How does an antibody grip a surface crowded with both kinds of charge? The target here, a mobile element protein from Planctomycetia, presents arginines, lysines and glutamates alongside exposed aromatic rings. A binder has to complement that mixture while competing with the water that already solvates it.

Target sequence: MTAAAFYKLVLALWGEEWRPELRKLLEAHGHSYSRQSVWNWKAGKSPVPDPVAFILEAERKRRKEVSQSPDSTHQPRKEAP

Starting antibody Fv, heavy and light variable domains: VH: QVQLQQPGTDLVKPGASVKLSCKASGYTFTDYDMHWVKQRPGQGLEWIGNIDPKNGETNQNEKFKNKATLTVDKSSSTAYMHLSSLTSEDSAVYYCAIEKSEYLYWGQGTTLTVSS VL: DIVMTQSQKFMSTSVGDRVSVTCKASQNVQSFLAWYQQKPGQSPKALIYSASKRASGVPDRFTGSGSGTDFTLTISDVQSEDLTEYFCEQRFDPKLTFGGGTKLEIK

Co-folded model of the target and the binder:
Amino acid sequence: MTAAAFYKLVLALWGEEWRPELRKLLEAHGHSYSRQSVWNWKAGKSPVPDPVAFILEAERKRRKEVSQSPDSTHQPRKEAP
Amino acid sequence: QVQLQQPGTDLVKPGASVKLSCKASGYTFTDYDMHWVKQRPGQGLEWIGNIDPKNGETNQNEKFKNKATLTVDKSSSTAYMHLSSLTSEDSAVYYCAIEKSEYLYWGQGTTLTVSS
Amino acid sequence: DIVMTQSQKFMSTSVGDRVSVTCKASQNVQSFLAWYQQKPGQSPKALIYSASKRASGVPDRFTGSGSGTDFTLTISDVQSEDLTEYFCEQRFDPKLTFGGGTKLEIK
């Protein structure tokens, strides 16, 4: 994952207030990275770690699957499933 | 609505120490880094450092490593900057600011006067 | 350290004019640049972030441009309240650095 791809993805997921949301997601997966590391990923000074890239791609896929699913909150169940 | 409340003025004598405060409201205090910035009359803005309020981790401008100590109190949502061994060169406006989005939201500033 | 340079400390202009304030970085900061306005006795207020995006509530007459090392804040149709001081800030490196400021004055 390139620095440009990383930054584009975190903006797409959370908008410009992405830093605290990224921190929450990574901590939920057992990762604690320094603020300097995150700055370096965005700036291209250090590569995005493979675990971080994997977690982010999984979150993008999860959101895509949710947004493409029909809203099942009382969509007519009389339709044959 | 981010609000950063700083005392307006403080007057201290040379050689003393001072602890400047910045009380935050209108956001989750532990989500965003707190920055401190110095401004002297006729001079630009100088970044002093920042602190991660979740874990107390700091980054500081080397120029200020022996002058300023940054701390937080999570229970009161207050950031502090301790300035030691004050001289006339420390007379300035000191801002706290949070890094939210890709720019700073600034406090009102404290005007510190170091005078005999 | 990344040095931010605003080569003009003072600029004279008139209400209704178009004026451009420049900022040069000592190294490539991509688009991680902000512009601030500071009125006398007040704290800085953000105008532009990410080189070209307007902060909330900022009038359309303020535009930012540039990337890399050369950046411009343009004020179209200057108003009397715009006759104050402007600073650039790089946010590429976590050690934030600021331009020296440019003060707009009445001609």
């Amino acid at each position: 994952m390139t620095a440009a791809a990383f930054y584009k993805l975190v903006l797409a997921l959370w908008g410009e207030e992405w830093r605290p949301e990224l921190r929450k997601l990574l901590e939920a997966h057992g990762h604690s990275y320094s603020r300097q590391s995150v700055w370096n990923w965005k700036a291209g000074k250090s590569p995005v770690p493979d675990p971080v890239a994997f977690i982010l791609e999984a979150e993008r896929k999860r959101r895509k699957e949710v947004s493409q699913s029909p809203d099942s909150t009382h969509q007519p169940r009389k339709e044959a499933p | 609505q981010v609000q950063l409340q700083q005392p307006g003025t403080d007057l201290v004598k040379p050689g003393a120490s001072v602890k400047l405060s910045c009380k935050a409201s209108g956001y989750t205090f532990t989500d965003y880094d707190m920055h401190w910035v110095k401004q002297r009359p006729g001079q630009g803005l100088e970044w002093i450092g920042n602190i991660d309020p979740k874990n107390g981790e700091t980054n500081q401008n080397e120029k200020f490593k022996n002058k300023a100590t940054l701390t937080v109190d999570k229970s009161s949502s207050t950031a502090y900057m301790h300035l030691s061994s004050l001289t006339s060169e420390d007379s300035a406006v000191y801002y706290c600011a949070i890094e939210k989005s890709e720019y700073l939201y600034w406090g009102q500033g404290t005007t510190l006067t170091v005078s005999s | 350290d990344i040095v931010m340079t605003q080569s003009q400390k003072f600029m004279s202009t008139s209400v209704g004019d178009r004026v451009s304030v420049t900022c040069k970085a000592s190294q490539n900061v991509q688009s991680f640049l902000a512009w601030y306005q500071q009125k006398p006795g007040q704290s800085p207020k953000a105008l532009i972030y990410s080189a070209s995006k307007r902060a909330s509530g900022v009038p359309d007459r303020f535009t930012g441009s540039g990337s890399g090392t050369d950046f411009t804040l343009t004020i179209s149709d200057v108003q009397s309240e715009d006759l104050t001081e402007y600073f650039c800030e790089q946010r590429f490196d976590p050690k934030l650095t600021f331009g020296g400021g440019t003060k707009l004055e009445i001609k």

Residues are numbered sequentially along each chain. Antibody residues are marked heavy or light, and the rest belong to the target. All structures and outcomes here come from computer prediction, with nothing measured in an assay. Each trial makes a substitution in the parent sequence, the best design so far, and is compared with it.

What happens with phenylalanine in place of heavy Tyr103?

Result: Predicted binding is unchanged. Neither ring makes steady contact with the target from this CDR-H3 position, so the hydroxyl seems dispensable in this parent, which stays as it is.

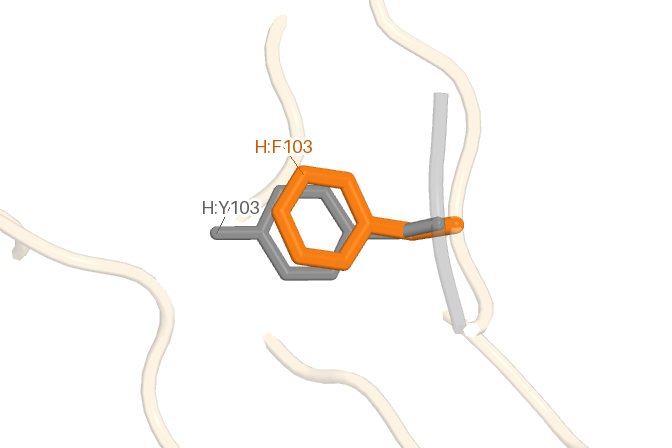
Phenylalanine in place of heavy Tyr103, with no target residue near enough to draw; close-ups show old side chains in gray, new ones in orange and target residues in blue. Only one of the repeated predictions is pictured each time, with dashes for its possible hydrogen bonds; the text counts only contacts that most of the models share.

How does phenylalanine fare in place of heavy Tyr32?

Result: There is no real change in predicted binding. The CDR-H1 tyrosine hydrogen-bonds to Glu17 and rests against Pro20. Phenylalanine loses the bond but lies against both residues, which may compensate. Tyrosine stays.

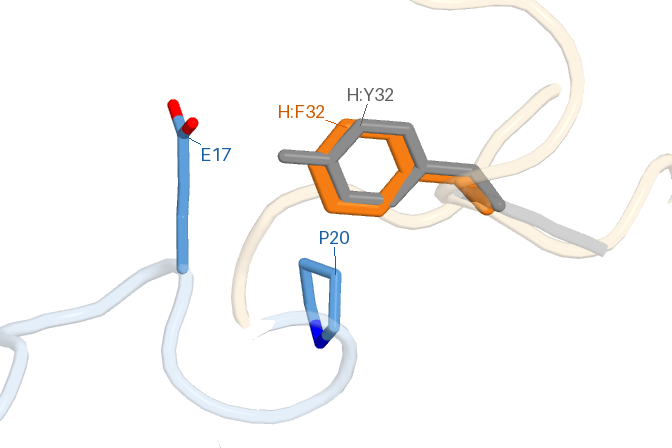
Phenylalanine in place of heavy Tyr32, with target Glu17 and Pro20.

What about glutamate in place of heavy Ile51?

Result: Predicted binding holds level. This CDR-H2 isoleucine only grazes Arg35, and glutamate makes no lasting target contact. A nearby opposite charge evidently does not guarantee a salt bridge, and the substitution is dropped.

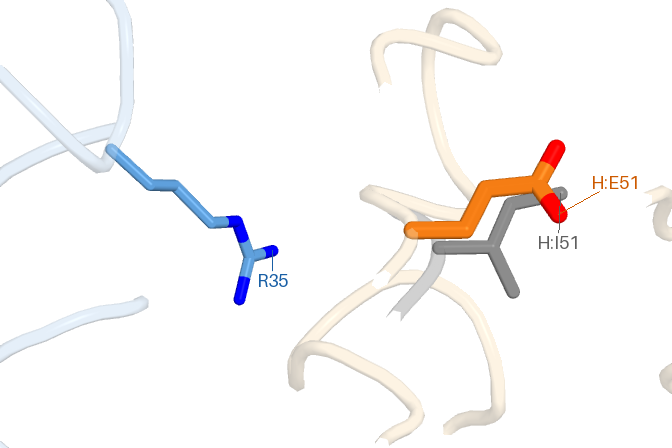
Glutamate in place of heavy Ile51, with target Arg35.

What does glycine do in place of heavy Asp31?

Result: Predicted binding is reduced, so aspartate stays. It sits against Pro20 from CDR-H1, whereas glycine hardly reaches the proline. Heavy Ser101 gains contact with Glu16, but heavy Lys100 loses its packing against Glu17, as does light Tyr49 against Glu16. Glycine may both remove useful surface and loosen the loop.

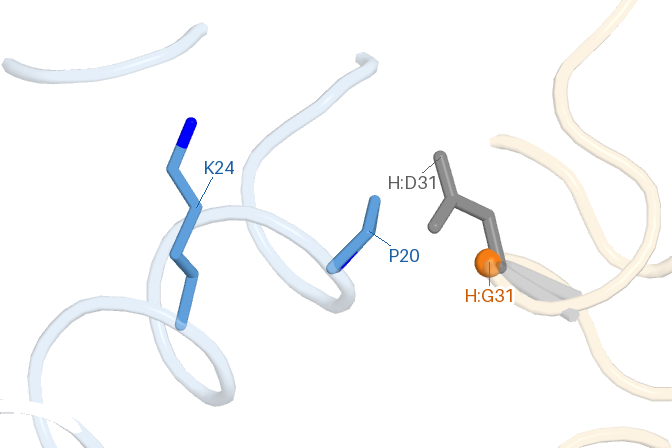
Glycine in place of heavy Asp31, with target Pro20 and Lys24.

And tyrosine in place of light Gln30?

Result: The predicted loss is large. The CDR-L1 glutamine hydrogen-bonds to the backbone of Ala43, while tyrosine finds no stable contact, and heavy Lys100 no longer packs against Glu17. The rigid ring probably cannot place a polar group where the flexible amide does. Glutamine is retained.

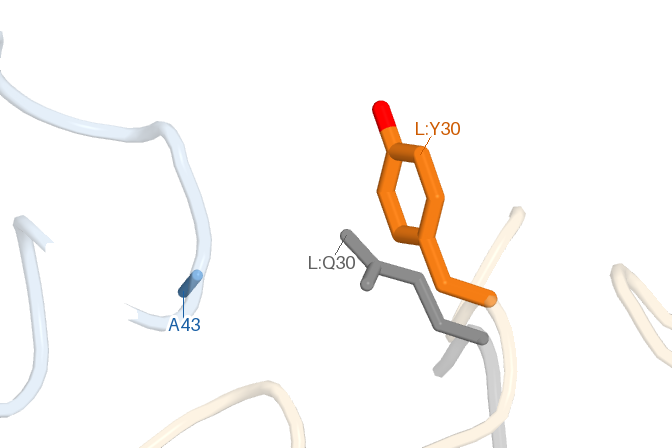
Tyrosine in place of light Gln30, with target Ala43.

What follows from phenylalanine in place of light Asp93?

Result: Predicted binding is sharply reduced, and the parent stands. The CDR-L3 aspartate forms a salt bridge with Lys45, which phenylalanine cannot do. The variant's modelled pose is too uncertain to interpret, so the lost charge pair is only a plausible cause.

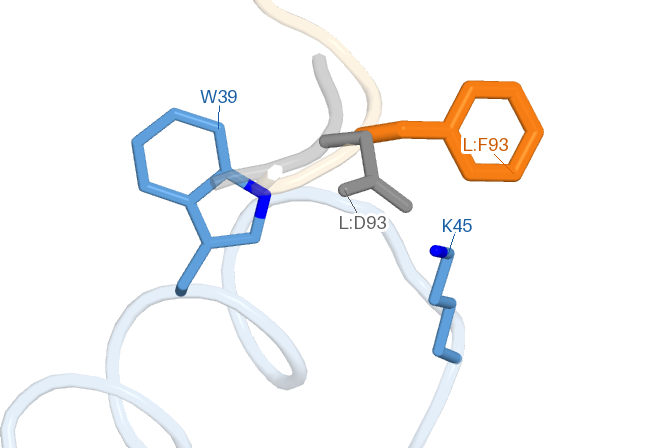
Phenylalanine in place of light Asp93, with target Trp39 and Lys45.

How does leucine do in place of light Phe92?

Result: Predicted binding is improved, and light Leu92 joins the parent sequence. Phenylalanine in this CDR-L3 position lies against Ala43 and Lys45, while leucine keeps only Ala43. Less contact does not itself explain a gain, though a smaller side chain may fit more comfortably.

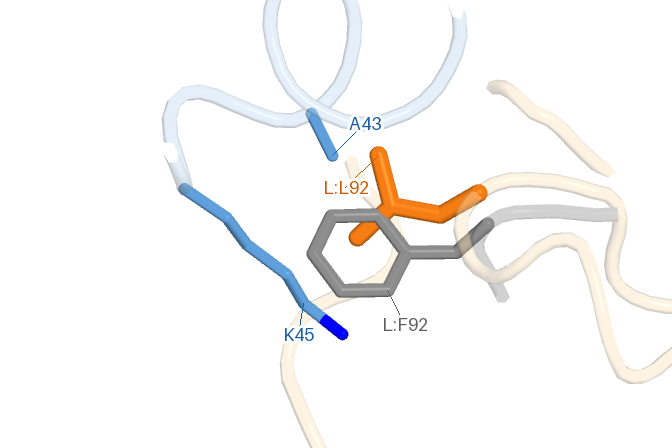
Leucine in place of light Phe92, with target Ala43 and Lys45.

On this parent, what does glycine do in place of heavy Asp31?

Result: It again brings a predicted loss and is set aside. Here aspartate contacts Pro20 and makes a backbone hydrogen bond to Arg35, and glycine merely brushes both. Heavy Ser101 picks up Glu16, but light Lys53 loses its salt bridge to that residue and heavy Lys100 its packing against Glu17. The disturbance seems to spread beyond CDR-H1.

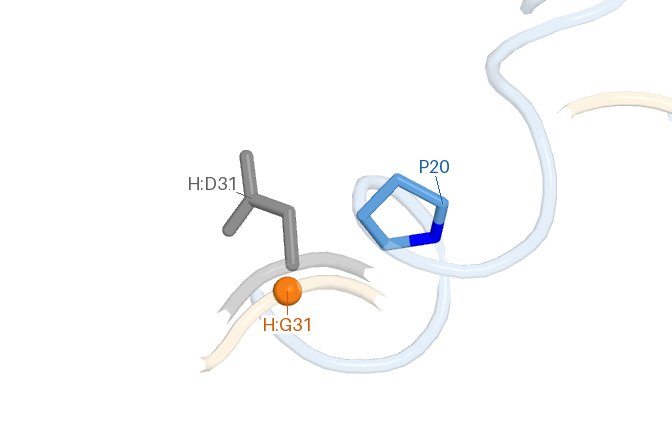
Glycine in place of heavy Asp31 on the light Leu92 parent, with target Pro20.

What about glutamine in place of light Leu92?

Result: Predicted binding is about the same, so leucine remains. Glutamine still sits against Ala43, hydrogen-bonds to its backbone, and uses its own backbone to bond with Trp39. Light Gln30 also gains a bond to Ala43, and light Arg91 packs against Trp39. These additions may only repay the cost of taking polar groups out of water.

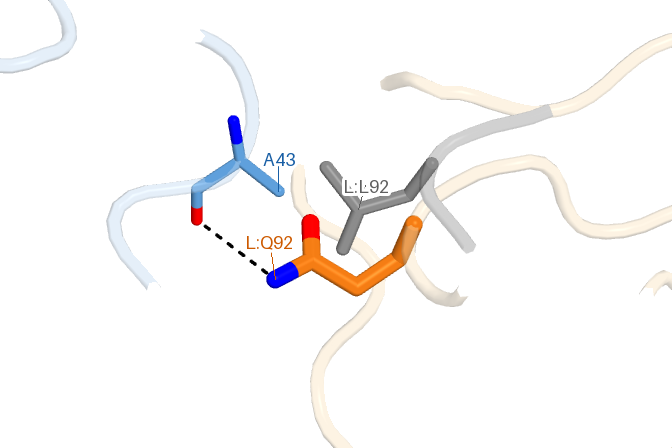
Glutamine in place of light Leu92, with target Ala43.

What comes of glutamine in place of light Ala55?

Result: This is a predicted gain, and light Gln55 is carried forward. Alanine in CDR-L2 has no steady target contact, and glutamine only skims Glu16, so the benefit is probably indirect. Heavy Ser101 gains a hydrogen bond to the Glu16 backbone, heavy Tyr32 settles against Glu17, and heavy Asp31 trades Pro20 for a salt bridge with Lys24. Heavy Glu99 and heavy Lys100 give up packing against Trp39 and Glu17, respectively.

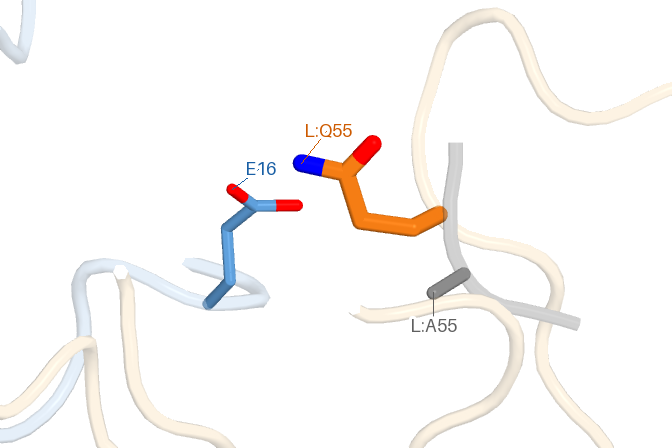
Glutamine in place of light Ala55, with target Glu16.

How does tyrosine fare in place of heavy Glu99?

Result: Predicted binding is reduced, and glutamate stays. This CDR-H3 residue lies along Arg19 and forms a salt bridge with it, whereas tyrosine contacts Trp39. The contacts that heavy Asp31, Tyr32 and Ser101 gained in the previous trial give way to others. Aromatic packing appears a poor exchange for an acid beside Arg19.

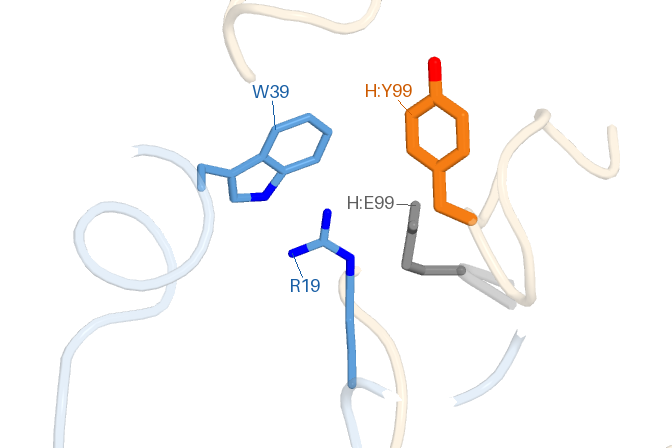
Tyrosine in place of heavy Glu99, with target Arg19 and Trp39.

What happens with lysine in place of heavy Tyr32?

Result: Predicted binding is improved, and heavy Lys32 enters the parent sequence. Tyrosine hydrogen-bonds to Glu17 and packs against it, Pro20 and Pro81. Lysine exchanges all this for a salt bridge with Glu17, and light Asp93 regains its bridge to Lys45. Charge pairing, removal of the ring, or both could be responsible.

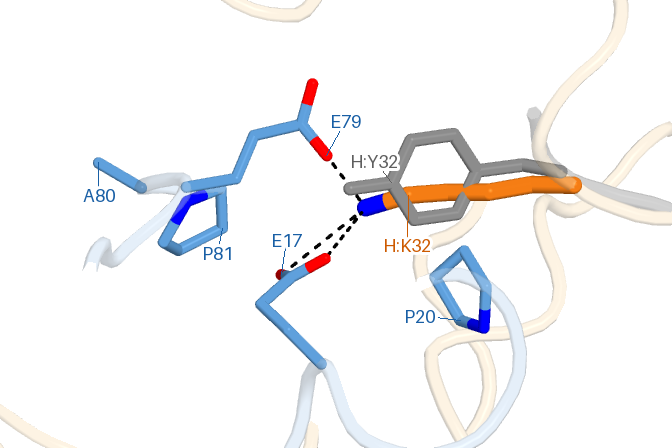
Lysine in place of heavy Tyr32, with target Glu17, Pro20 and Pro81 among the residues drawn.

And arginine in place of heavy Ser101?

Result: Predicted binding drops steeply, so serine is kept. It nestles from CDR-H3 against Glu16, Trp18 and Arg19, hydrogen-bonding to their backbone. Arginine makes a salt bridge with Glu16 and a backbone bond to Glu17 but loses that close fit. Despite new contacts elsewhere, the salt bridges from heavy Glu57 to Arg35 and heavy Lys100 to Glu17 disappear. The spot is probably too tight for a long side chain.

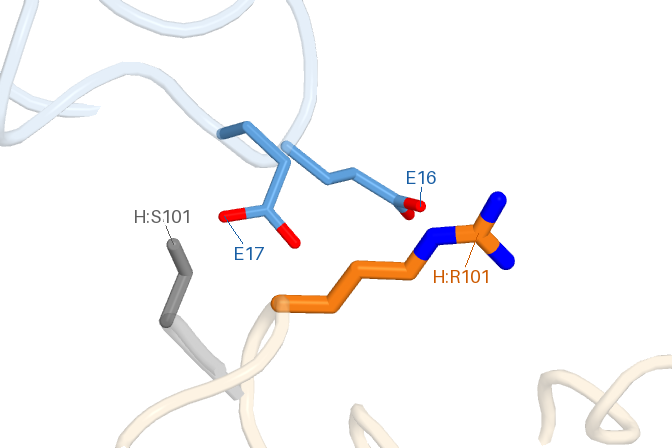
Arginine in place of heavy Ser101, with target Glu16 and Glu17 and the old binder superimposed on the new pose.

What does serine do in place of heavy Asp33?

Result: The outcome is a predicted loss, and aspartate stays. It pairs with Arg35 from CDR-H1, while serine has no steady target contact. Heavy Asn50, Asp52 and Glu57 also lose contacts with that arginine, and a new bridge to it from heavy Glu99 does not make up the difference. Heavy Asp33 seems to hold Arg35 where its neighbours can reach it.

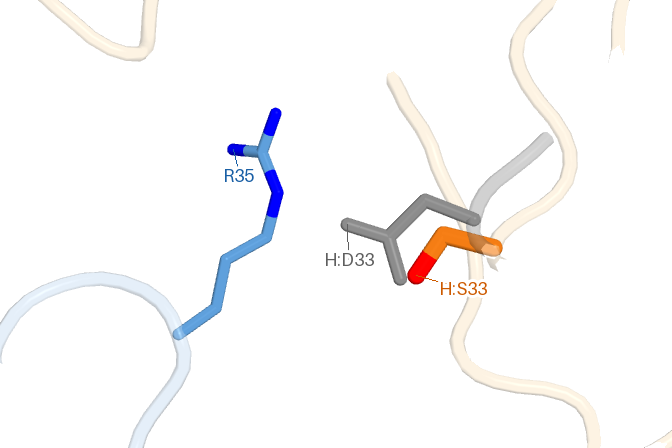
Serine in place of heavy Asp33, with target Arg35.

What about phenylalanine in place of light Tyr49?

Result: Predicted binding is unchanged, and so is the parent. This framework tyrosine is now only marginally in contact with Glu16, and phenylalanine loses even that. Heavy Ser101 drops its bond to the Trp18 backbone at no evident cost.

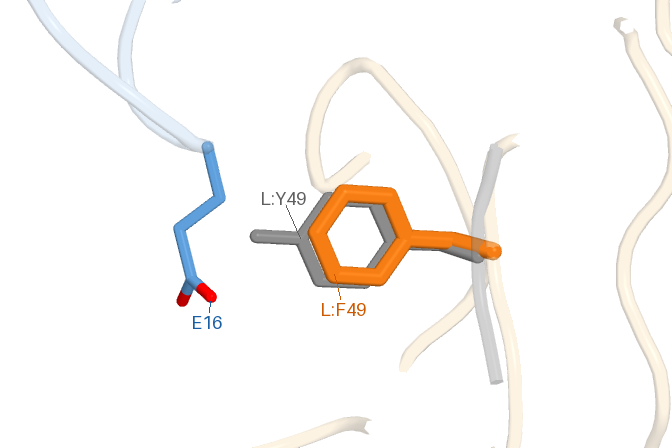
Phenylalanine in place of light Tyr49, with target Glu16.

How does methionine do in place of heavy Asn55?

Result: It makes little difference to predicted binding and is not adopted. Both side chains just graze Arg23 from CDR-H2, suggesting a tolerant edge position. Heavy Ser101 again loses its bond to Trp18.

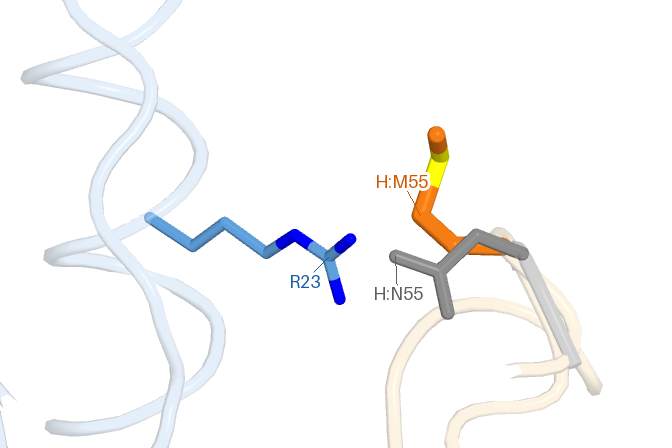
Methionine in place of heavy Asn55, with target Arg23.

What follows from leucine in place of heavy Asp31?

Result: Predicted binding stays level, and aspartate remains. In this parent, either residue only brushes Pro20 and Lys24. Set beside the glycine trials on earlier parents, this suggests that having a side chain matters more here than having a charge.

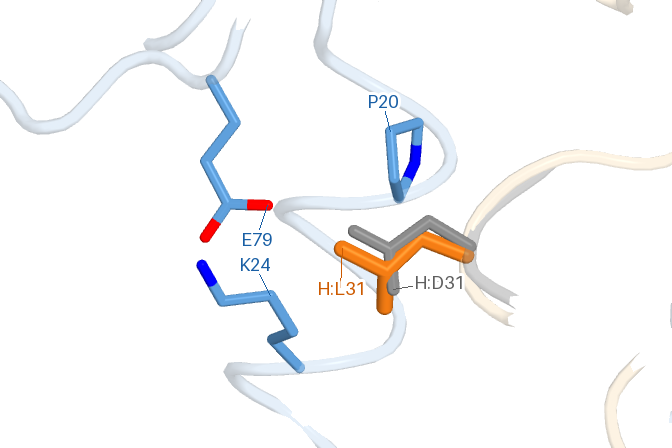
Leucine in place of heavy Asp31, with target Pro20, Lys24 and Glu79.

What happens with asparagine in place of heavy Lys32?

Result: Predicted binding is essentially unchanged, and lysine stays. Asparagine gives up the salt bridge and makes only glancing contact with Glu17 and Pro20. Since phenylalanine matched tyrosine and asparagine matches lysine, the earlier gain may owe more to removing the ring than to adding a charge.

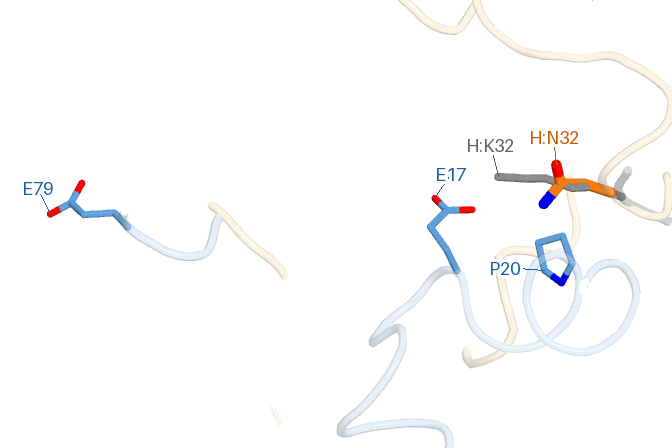
Asparagine in place of heavy Lys32, with target Glu17, Pro20 and Glu79.

The best design overall carries leucine in place of light Phe92, glutamine in place of light Ala55 and lysine in place of heavy Tyr32. Its predicted binding is greatly improved over the start, and its interface is modelled with confidence.

Final sequence: VH: QVQLQQPGTDLVKPGASVKLSCKASGYTFTDKDMHWVKQRPGQGLEWIGNIDPKNGETNQNEKFKNKATLTVDKSSSTAYMHLSSLTSEDSAVYYCAIEKSEYLYWGQGTTLTVSS VL: DIVMTQSQKFMSTSVGDRVSVTCKASQNVQSFLAWYQQKPGQSPKALIYSASKRQSGVPDRFTGSGSGTDFTLTISDVQSEDLTEYFCEQRLDPKLTFGGGTKLEIK

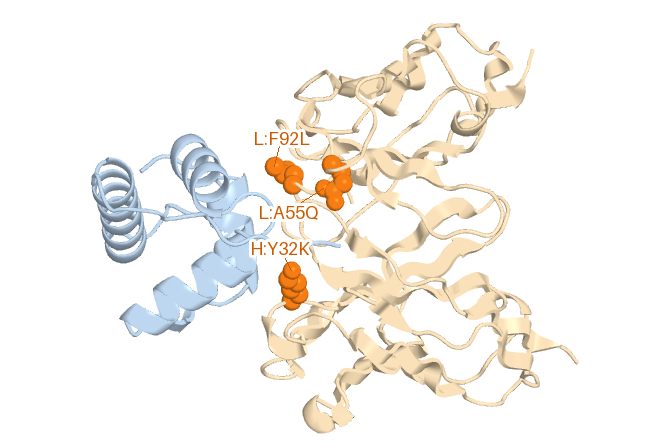
The whole final complex, with the target in pale blue, the binder in pale orange and side chains that differ from the start as orange spheres.

For this target, the predictions favor acids facing its basic residues: heavy Asp33 at Arg35, heavy Glu99 beside Arg19 and, with less structural certainty, light Asp93 at Lys45. They also favor small or flexible polar side chains against its backbone, with heavy Ser101 along Glu16 to Arg19 and light Gln30 at Ala43. Other modelled contacts go untested by substitution, including heavy Asp52 with Arg23, heavy Lys100 with Glu17, heavy Glu102 with Lys42, and light Phe32 with Tyr7.

Around that core, non-aromatic side chains do best: leucine or glutamine at light 92, and lysine or asparagine at heavy 32. Glutamine is preferred to alanine at light 55, probably for indirect reasons. The predictions argue against glycine at heavy 31, arginine at heavy 101, removing the acid at heavy 33, and aromatic rings at light 30, light 93 or heavy 99. A new salt bridge or ring contact appears to be worth little if it displaces a polar fit that is already there.